The target is Excreted virulence factor EspC (Type VII ESX diderm) from Propionibacteriales.

Target sequence, possibly a single domain: MSKRVSPEEIRASATELEKVADRLDDEFDAFLNRVYDIGPAAGEAEMVGQVVGSGLDEAEVVVIEAVESVVDGLHWFVEALRIMADTYEAAEDQNVQHVEEAWPGD

Starting minibinder sequence: EKRIGKNQKFWQSMLDYVLEAARDVRKEVKKKNDEKSRKELTKELEKFFEKFLKYIELFDKKVDKVLSK

Backbone model:
């Protein structure tokens, strides 16, 4: 038995989900900063050089792309919820009763 | 349509992709000849993916809550 979910509840949930996605994005940025700090602290400036676009960073680029793809997917889901809320609200406004009575025959 | 099974498959695929990428990074970290750097990078990688899994689980629980209402 499905319950009717109000557009406002869907939007509130989307906002909460967006906060989770933003937190993950923030934690990933913090992780990247710590990784960059560890590289120089290990006595090598190679982290800076490899960030500039060479060699050893290829595995790190794959992880960055993978995590960013997940974060993008989370934001896509949030957007889908918001579109769903808008669709629900529009459908309720266009209830069959109003549409038919507003047409010229009326 | 909002099927719980569909959401779980989606998250599992994305999770598998990220875990495979993390495994590749661990392999590259192990190739470094500096033991201190390997340990610190491995530790930070594990910390991040622990948090990553927690946030994905939290996100999934909130999605289930929305769809089950």

All structures and changes in binding described here are computed predictions, unconfirmed by measurement.

Step 1. Weaker or stronger: the binder with Tyr17 to Lys and Tyr55 to Arg?

Prediction: Weaker. Each binder helix trades an aromatic ring for a positive charge, perhaps losing useful nonpolar surface. Neither design can be placed reliably on the target, so contacts cannot explain the result. The starting design remains the reference, the best design so far, on which each step builds.

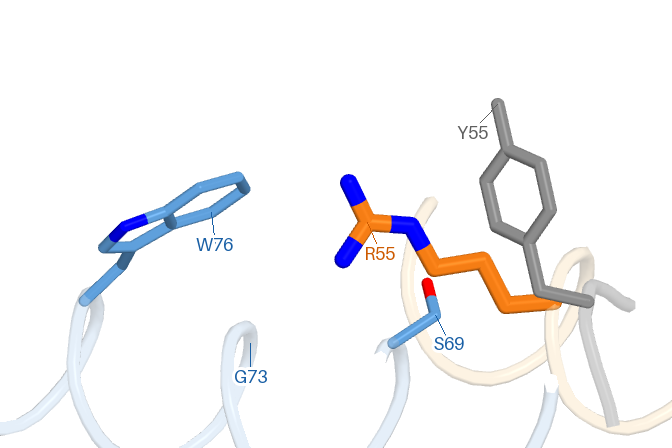
Tyr55 to Arg, with the old binder overlaid on the new pose, showing the old side chain in gray, the new in orange, and target Ser69, Gly73 and Trp76 in blue. Only one of the repeated predictions is pictured each time, with dashes for its possible hydrogen bonds; the text follows the consensus of the predictions, so the two can differ.

Step 2. Is the Val66 to Lys variant a stronger binder?

Prediction: No, it is modelled as weaker. A small hydrophobic residue near the end of the binder's second helix becomes long and charged. The position may prefer nonpolar character, though the binding geometry remains uncertain. Val66 stays.

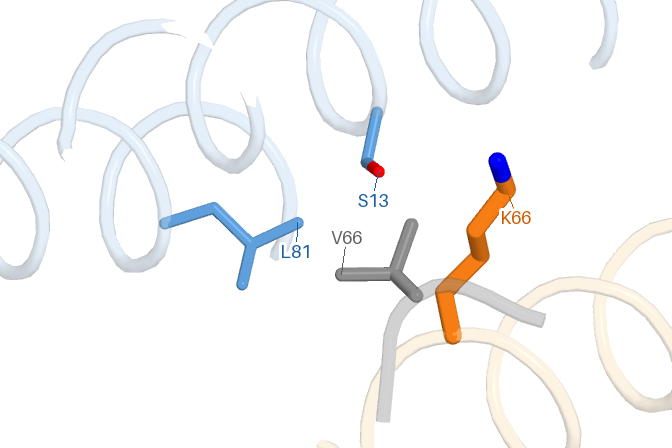
Val66 to Lys, with target Ser13 and Leu81.

Step 3. Does the binder with Lys27 to Glu and Lys69 to Asn show enhanced affinity over the reference?

Prediction: No, computed affinity is comparable. One substitution reverses a charge in the first helix, and the other neutralizes the last side chain. No dependable pose emerges, and neither is kept.

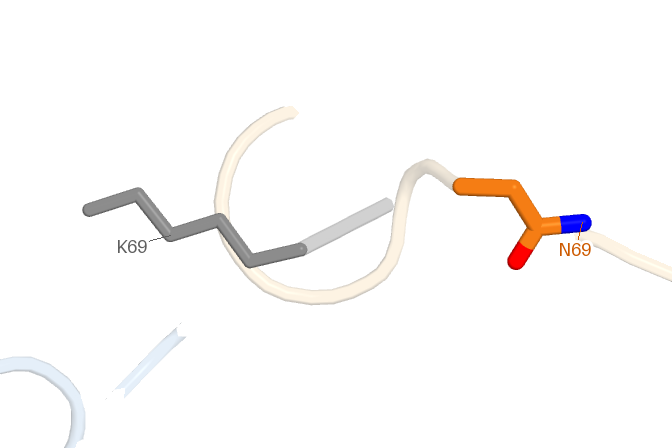
Lys69 to Asn, with the old binder overlaid on the new pose and no target residue near enough to draw.

Step 4. Weaker or stronger: the binder with Asp24 to Glu and Val66 to Arg?

Prediction: Weaker, so both are dropped. An acid in the first helix lengthens, and position 66 again turns positive. This echoes step 2, but the effects cannot be separated or traced to contacts.

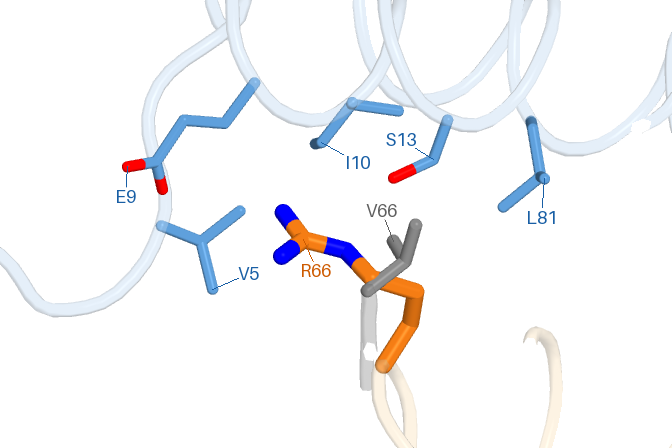
Val66 to Arg, with target Val5, Glu9, Ile10, Ser13 and Leu81.

Step 5. Is the variant with Asp34 to Thr and Leu45 to Pro a stronger binder?

Prediction: No, weaker binding is expected. The binder's connecting loop loses a charge, and its second helix receives a proline. Proline cannot donate a backbone hydrogen bond and may distort the helix, though there is no trustworthy pose to check. The reference stands.

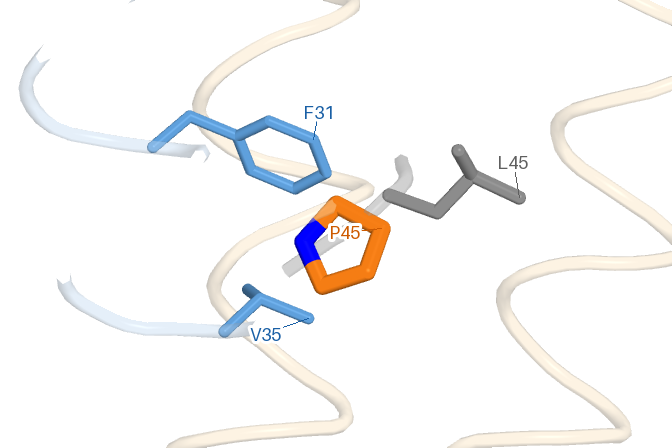
Leu45 to Pro, with target Phe31 and Val35.

Step 6. Do Phe48 to Leu and Tyr55 to Arg enhance the binder's affinity?

Prediction: No, computed affinity is diminished, and neither is kept. The second helix loses two aromatic rings, possibly shrinking its hydrophobic face. Its placement on the target is still unresolved.

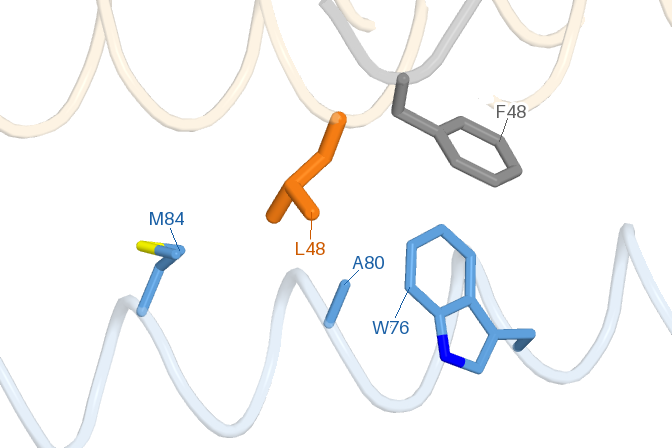
Phe48 to Leu, with the old binder overlaid on the new pose, beside target Trp76, Ala80 and Met84.

Step 7. Weaker or stronger: the binder with Glu44 to Met and Lys69 to Gln?

Prediction: Weaker. Charged side chains in the second helix and at the chain's end become neutral. No reliable contacts are available to explain the loss, and the reference is unchanged.

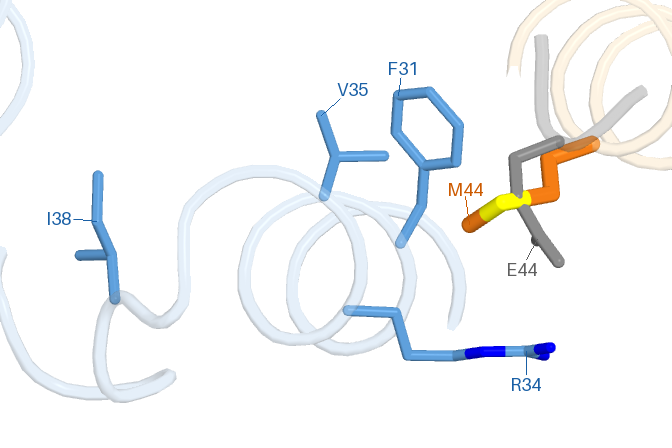
Glu44 to Met, with target Phe31, Arg34, Val35 and Ile38.

Step 8. Is the variant with Glu1 to Met and Tyr55 to Leu a stronger binder?

Prediction: Yes, it is modelled as stronger, and it now has a well-defined pose. Leu55, in the binder's second helix, rests against target Val20, Arg23 and Leu24. Leucine plausibly suits this largely aliphatic patch better than the bulkier, hydroxyl-bearing tyrosine. Binder Met1 makes no lasting contact, though its contribution cannot be excluded. Both enter the reference.

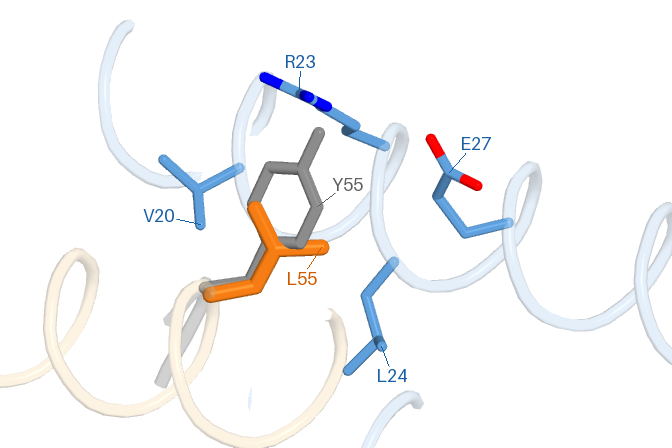
Tyr55 to Leu, with target Val20, Arg23, Leu24 and Glu27.

Step 9. Does the binder with Ile4 to Ala and Tyr17 to Glu show enhanced affinity over the new reference?

Prediction: Yes, computed affinity is enhanced. Binder position 4, in a loop, has no stable target contact before or after. In the first helix, Tyr17 lies against target Val62 and Ala66, whereas Glu17 only grazes Ala66. Meanwhile, binder Phe10 gains contact with target Gly73, and binder Phe49 with target Val63. Removing the ring may let the helices settle better, but neither substitution is tested alone. Both are carried forward.

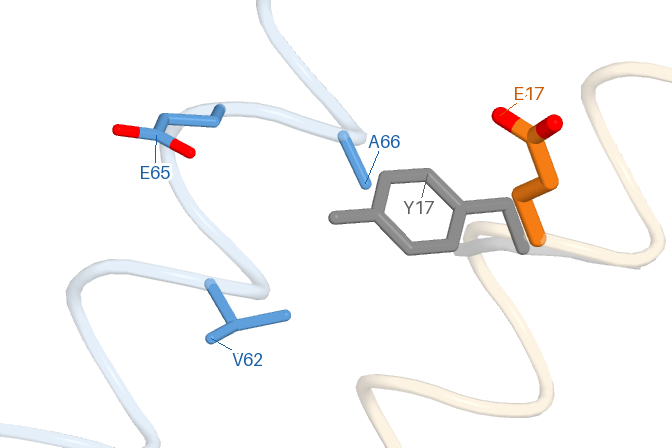
Tyr17 to Glu, with target Val62, Glu65 and Ala66.

Step 10. Weaker or stronger: the binder with Leu45 to Tyr?

Prediction: Stronger. At this second-helix position, leucine and tyrosine both lean on target Phe31, but tyrosine also forms a hydrogen bond to target Glu60. The gain probably comes from adding a polar link while preserving nonpolar packing. Tyr45 joins the reference.

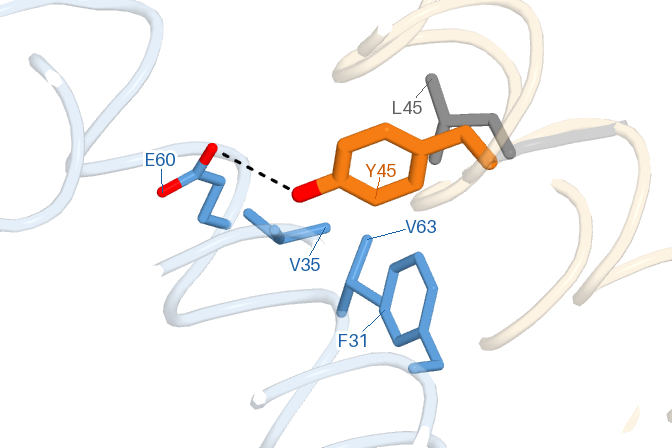
Leu45 to Tyr, with target Phe31, Val35, Glu60 and Val63.

Step 11. Is the variant with Glu44 to Thr and Lys62 to Phe a stronger binder?

Prediction: No, much weaker binding is expected. Both sit in the second helix. Binder position 44 still touches target Phe31 but loses its packing and salt bridge with Arg34. Binder position 62 still touches target Leu17 but loses Val20 and the salt bridge with Glu16. The missing charge pairs are a likely cause, in unknown proportions. Both substitutions are dropped.

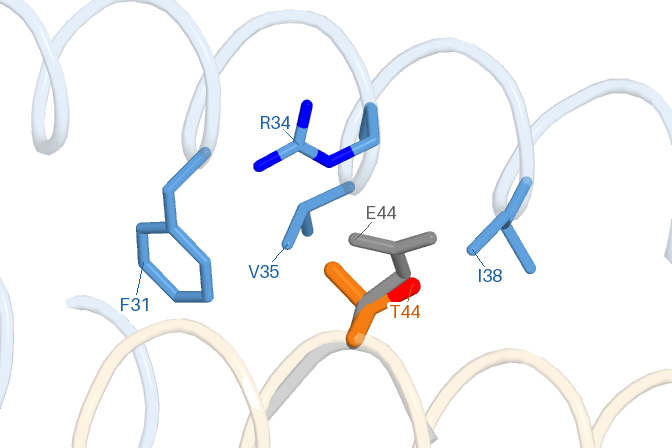
Glu44 to Thr, with target Phe31, Arg34, Val35 and Ile38.

Step 12. Does Ala21 to Met enhance the binder's affinity?

Prediction: No, computed affinity is greatly diminished. Ala21, in the first helix, nestles against target Val62 and Val63, while methionine meets Val63 and Ala66. Along that helix, binder Phe10, Met14 and Val18 lose contact with target Gly73, Ser69 and Ala66, respectively, and binder Glu28 nears the like-charged target Asp57. The longer side chain seems to push the helix out of position. Ala21 stays.

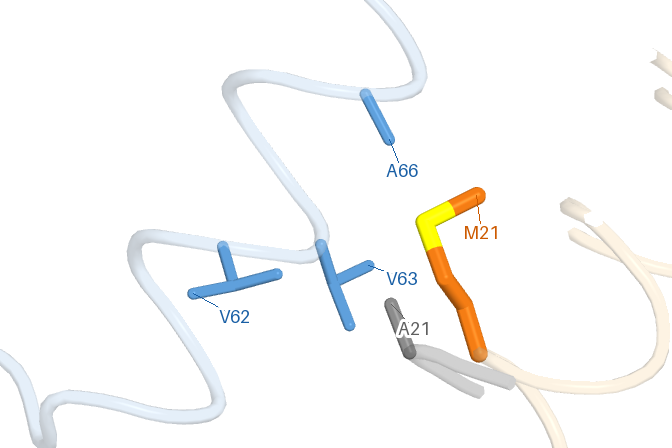
Ala21 to Met, with target Val62, Val63 and Ala66.

Step 13. Weaker or stronger: the binder with Ala21 to Lys and Phe52 to Leu?

Prediction: Much weaker, so neither is kept. Binder Lys21 gives up alanine's close packing and only brushes target Val62 and Ala66. In the second helix, Leu52 retains target Leu24 but no longer reaches Val70. The first helix also rearranges its contacts: binder Asn7 replaces Trp11 against target Phe77, and binder Met14 replaces Phe10 against target Gly73. Crowding at position 21 again seems plausible, although the lost ring may also matter.

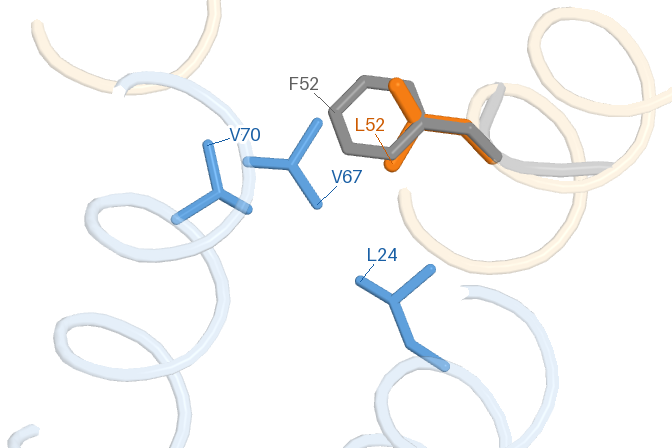
Phe52 to Leu, with target Leu24, Val67 and Val70.

Step 14. Is the Phe48 to Ile variant a stronger binder?

Prediction: No, it is modelled as far weaker. From the binder's second helix, Phe48 spans target Leu24, Glu27, Phe28, Phe31 and Val67. Isoleucine loses Leu24 and Val67, and binder Glu44 stops packing against target Arg34. The shorter, branched side chain apparently underfills this pocket between the target's helices. Phe48 stays.

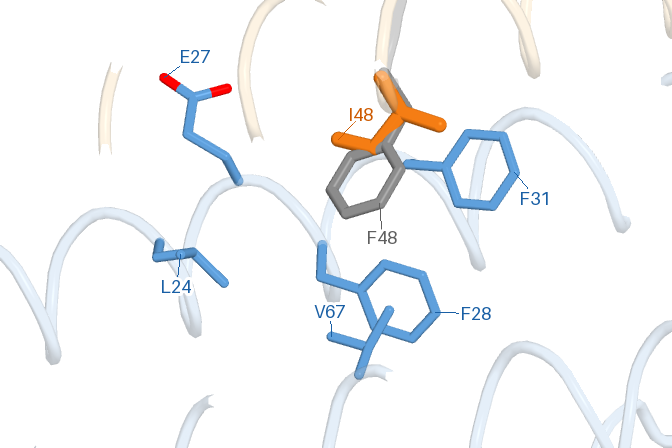
Phe48 to Ile, with target Leu24, Glu27, Phe28, Phe31 and Val67.

Step 15. Does the binder with Ala21 to Met and Leu55 to Phe show enhanced affinity over the reference?

Prediction: No, computed affinity falls sharply. Larger side chains replace those facing target Val62 and Val63 on one helix and Val20, Arg23 and Leu24 on the other, and the binder no longer has a reliable pose. Met21 is already costly alone, so the effect of Phe55 is unclear. The reference stands.

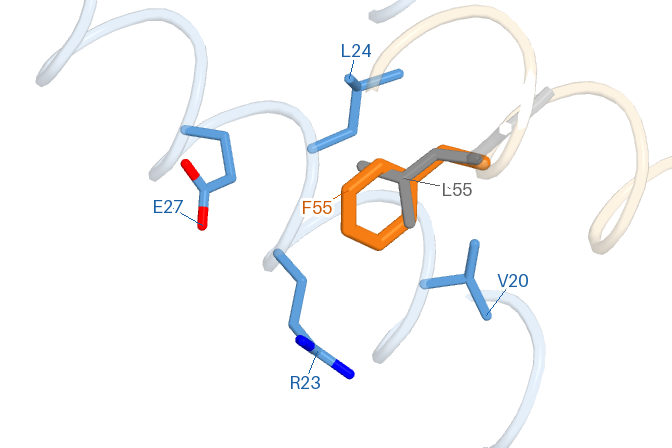
Leu55 to Phe, with target Val20, Arg23, Leu24 and Glu27.

Step 16. Weaker or stronger: the binder with Ser37 to Lys?

Prediction: Much weaker. Near the start of the binder's second helix, serine only skims target Ile38, whereas lysine packs against it. That added contact does not explain the loss. Ser37 stays.

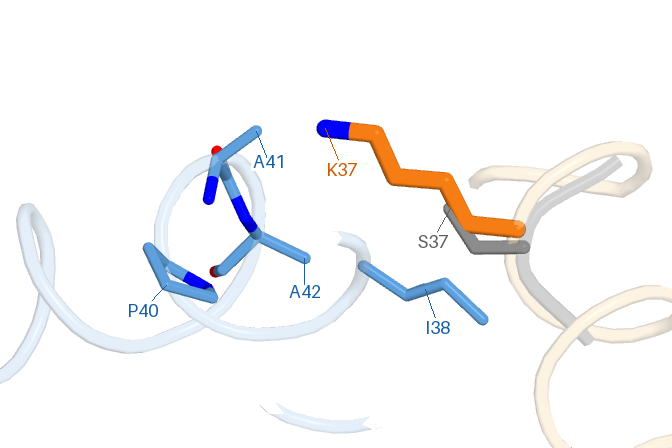
Ser37 to Lys, with target Ile38, Pro40, Ala41 and Ala42.

Step 17. Is the variant with Tyr45 to Ile and Val63 to Phe a stronger binder?

Prediction: No, far weaker binding is expected. In the binder's second helix, Ile45 keeps target Phe31 but cannot hydrogen-bond to Glu60. Binder Phe63 retains target Leu17 and Phe77 and adds Leu81. Binder Val29 gains target Leu56, but binder Phe10, Phe49 and Lys62 lose target Gly73, Val63 and Val20, respectively. The missing hydrogen bond, the added bulk or both may be responsible. Neither substitution is kept.

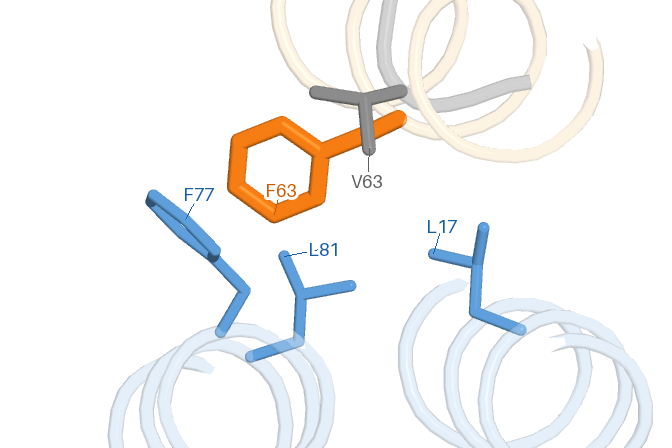
Val63 to Phe, with target Leu17, Phe77 and Leu81.

Step 18. Does Leu41 to Lys enhance the binder's affinity?

Prediction: No, computed affinity is greatly diminished. Leu41, in the second helix, covers target Val35 and Ile38. Lysine keeps Ile38 but trades Val35 for a salt bridge with target Glu60 and a hydrogen bond to the Gly55 backbone. Binder Ala21 loses target Val62, while binder Glu28 leaves target Gly55 and Leu56 and approaches the like-charged Asp57. The new polar bonds apparently fail to repay the lost packing. Leu41 stays.

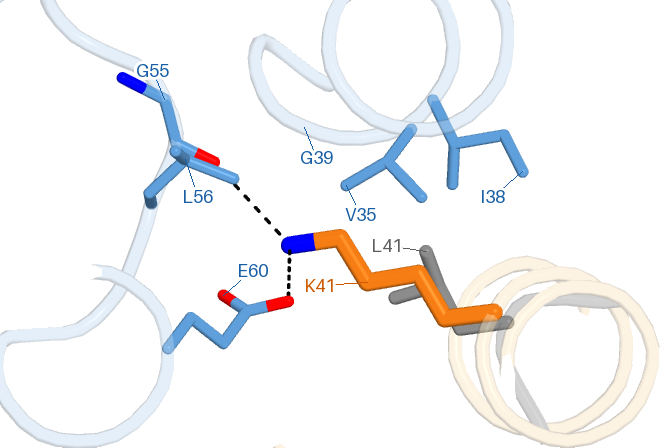
Leu41 to Lys, with target Val35, Ile38, Gly39, Gly55, Leu56 and Glu60.

The best design overall is the reference from step 10, predicted to bind far better than the start. It carries Glu1 to Met, Ile4 to Ala, Tyr17 to Glu, Leu45 to Tyr and Tyr55 to Leu.

Final sequence: MKRAGKNQKFWQSMLDEVLEAARDVRKEVKKKNDEKSRKELTKEYEKFFEKFLKLIELFDKKVDKVLSK

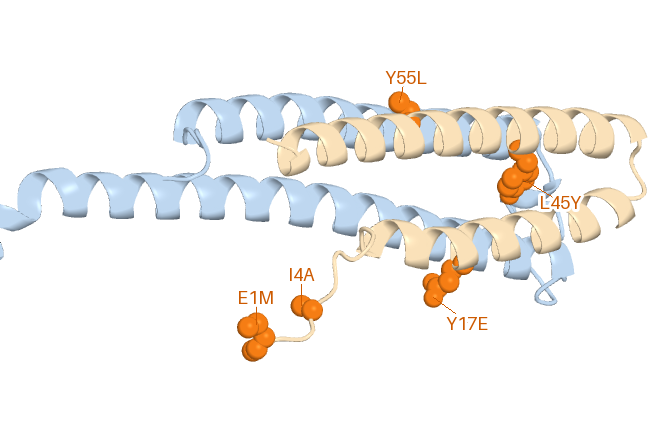
The final complex, with the target in pale blue, the binder in pale orange and side chains that differ from the start as orange spheres.

The predictions favor two binder helices presenting a closely fitted hydrophobic face. On the second helix, that means a large aromatic at 48, reaching target Leu24 and Val67, and leucine at 41, against target Val35 and Ile38. Binder Phe52 and Leu55 also appear suitable, though they change only alongside other substitutions. Binder Phe10, Trp11, Met14, Val18, Val25 and Phe59 extend the modelled interface but are never varied.

Polar groups are favored where they accompany packing: binder Tyr45 hydrogen-bonding to target Glu60, and probably an acid at 44 and a base at 62, facing target Arg34 and Glu16.

Binder position 21 fares best when small, with alanine against target Val62 and Val63. The predictions argue against long side chains there, against lysine at binder positions 37, 41 and 66, and, less certainly, against arginine at 55 or proline at 45.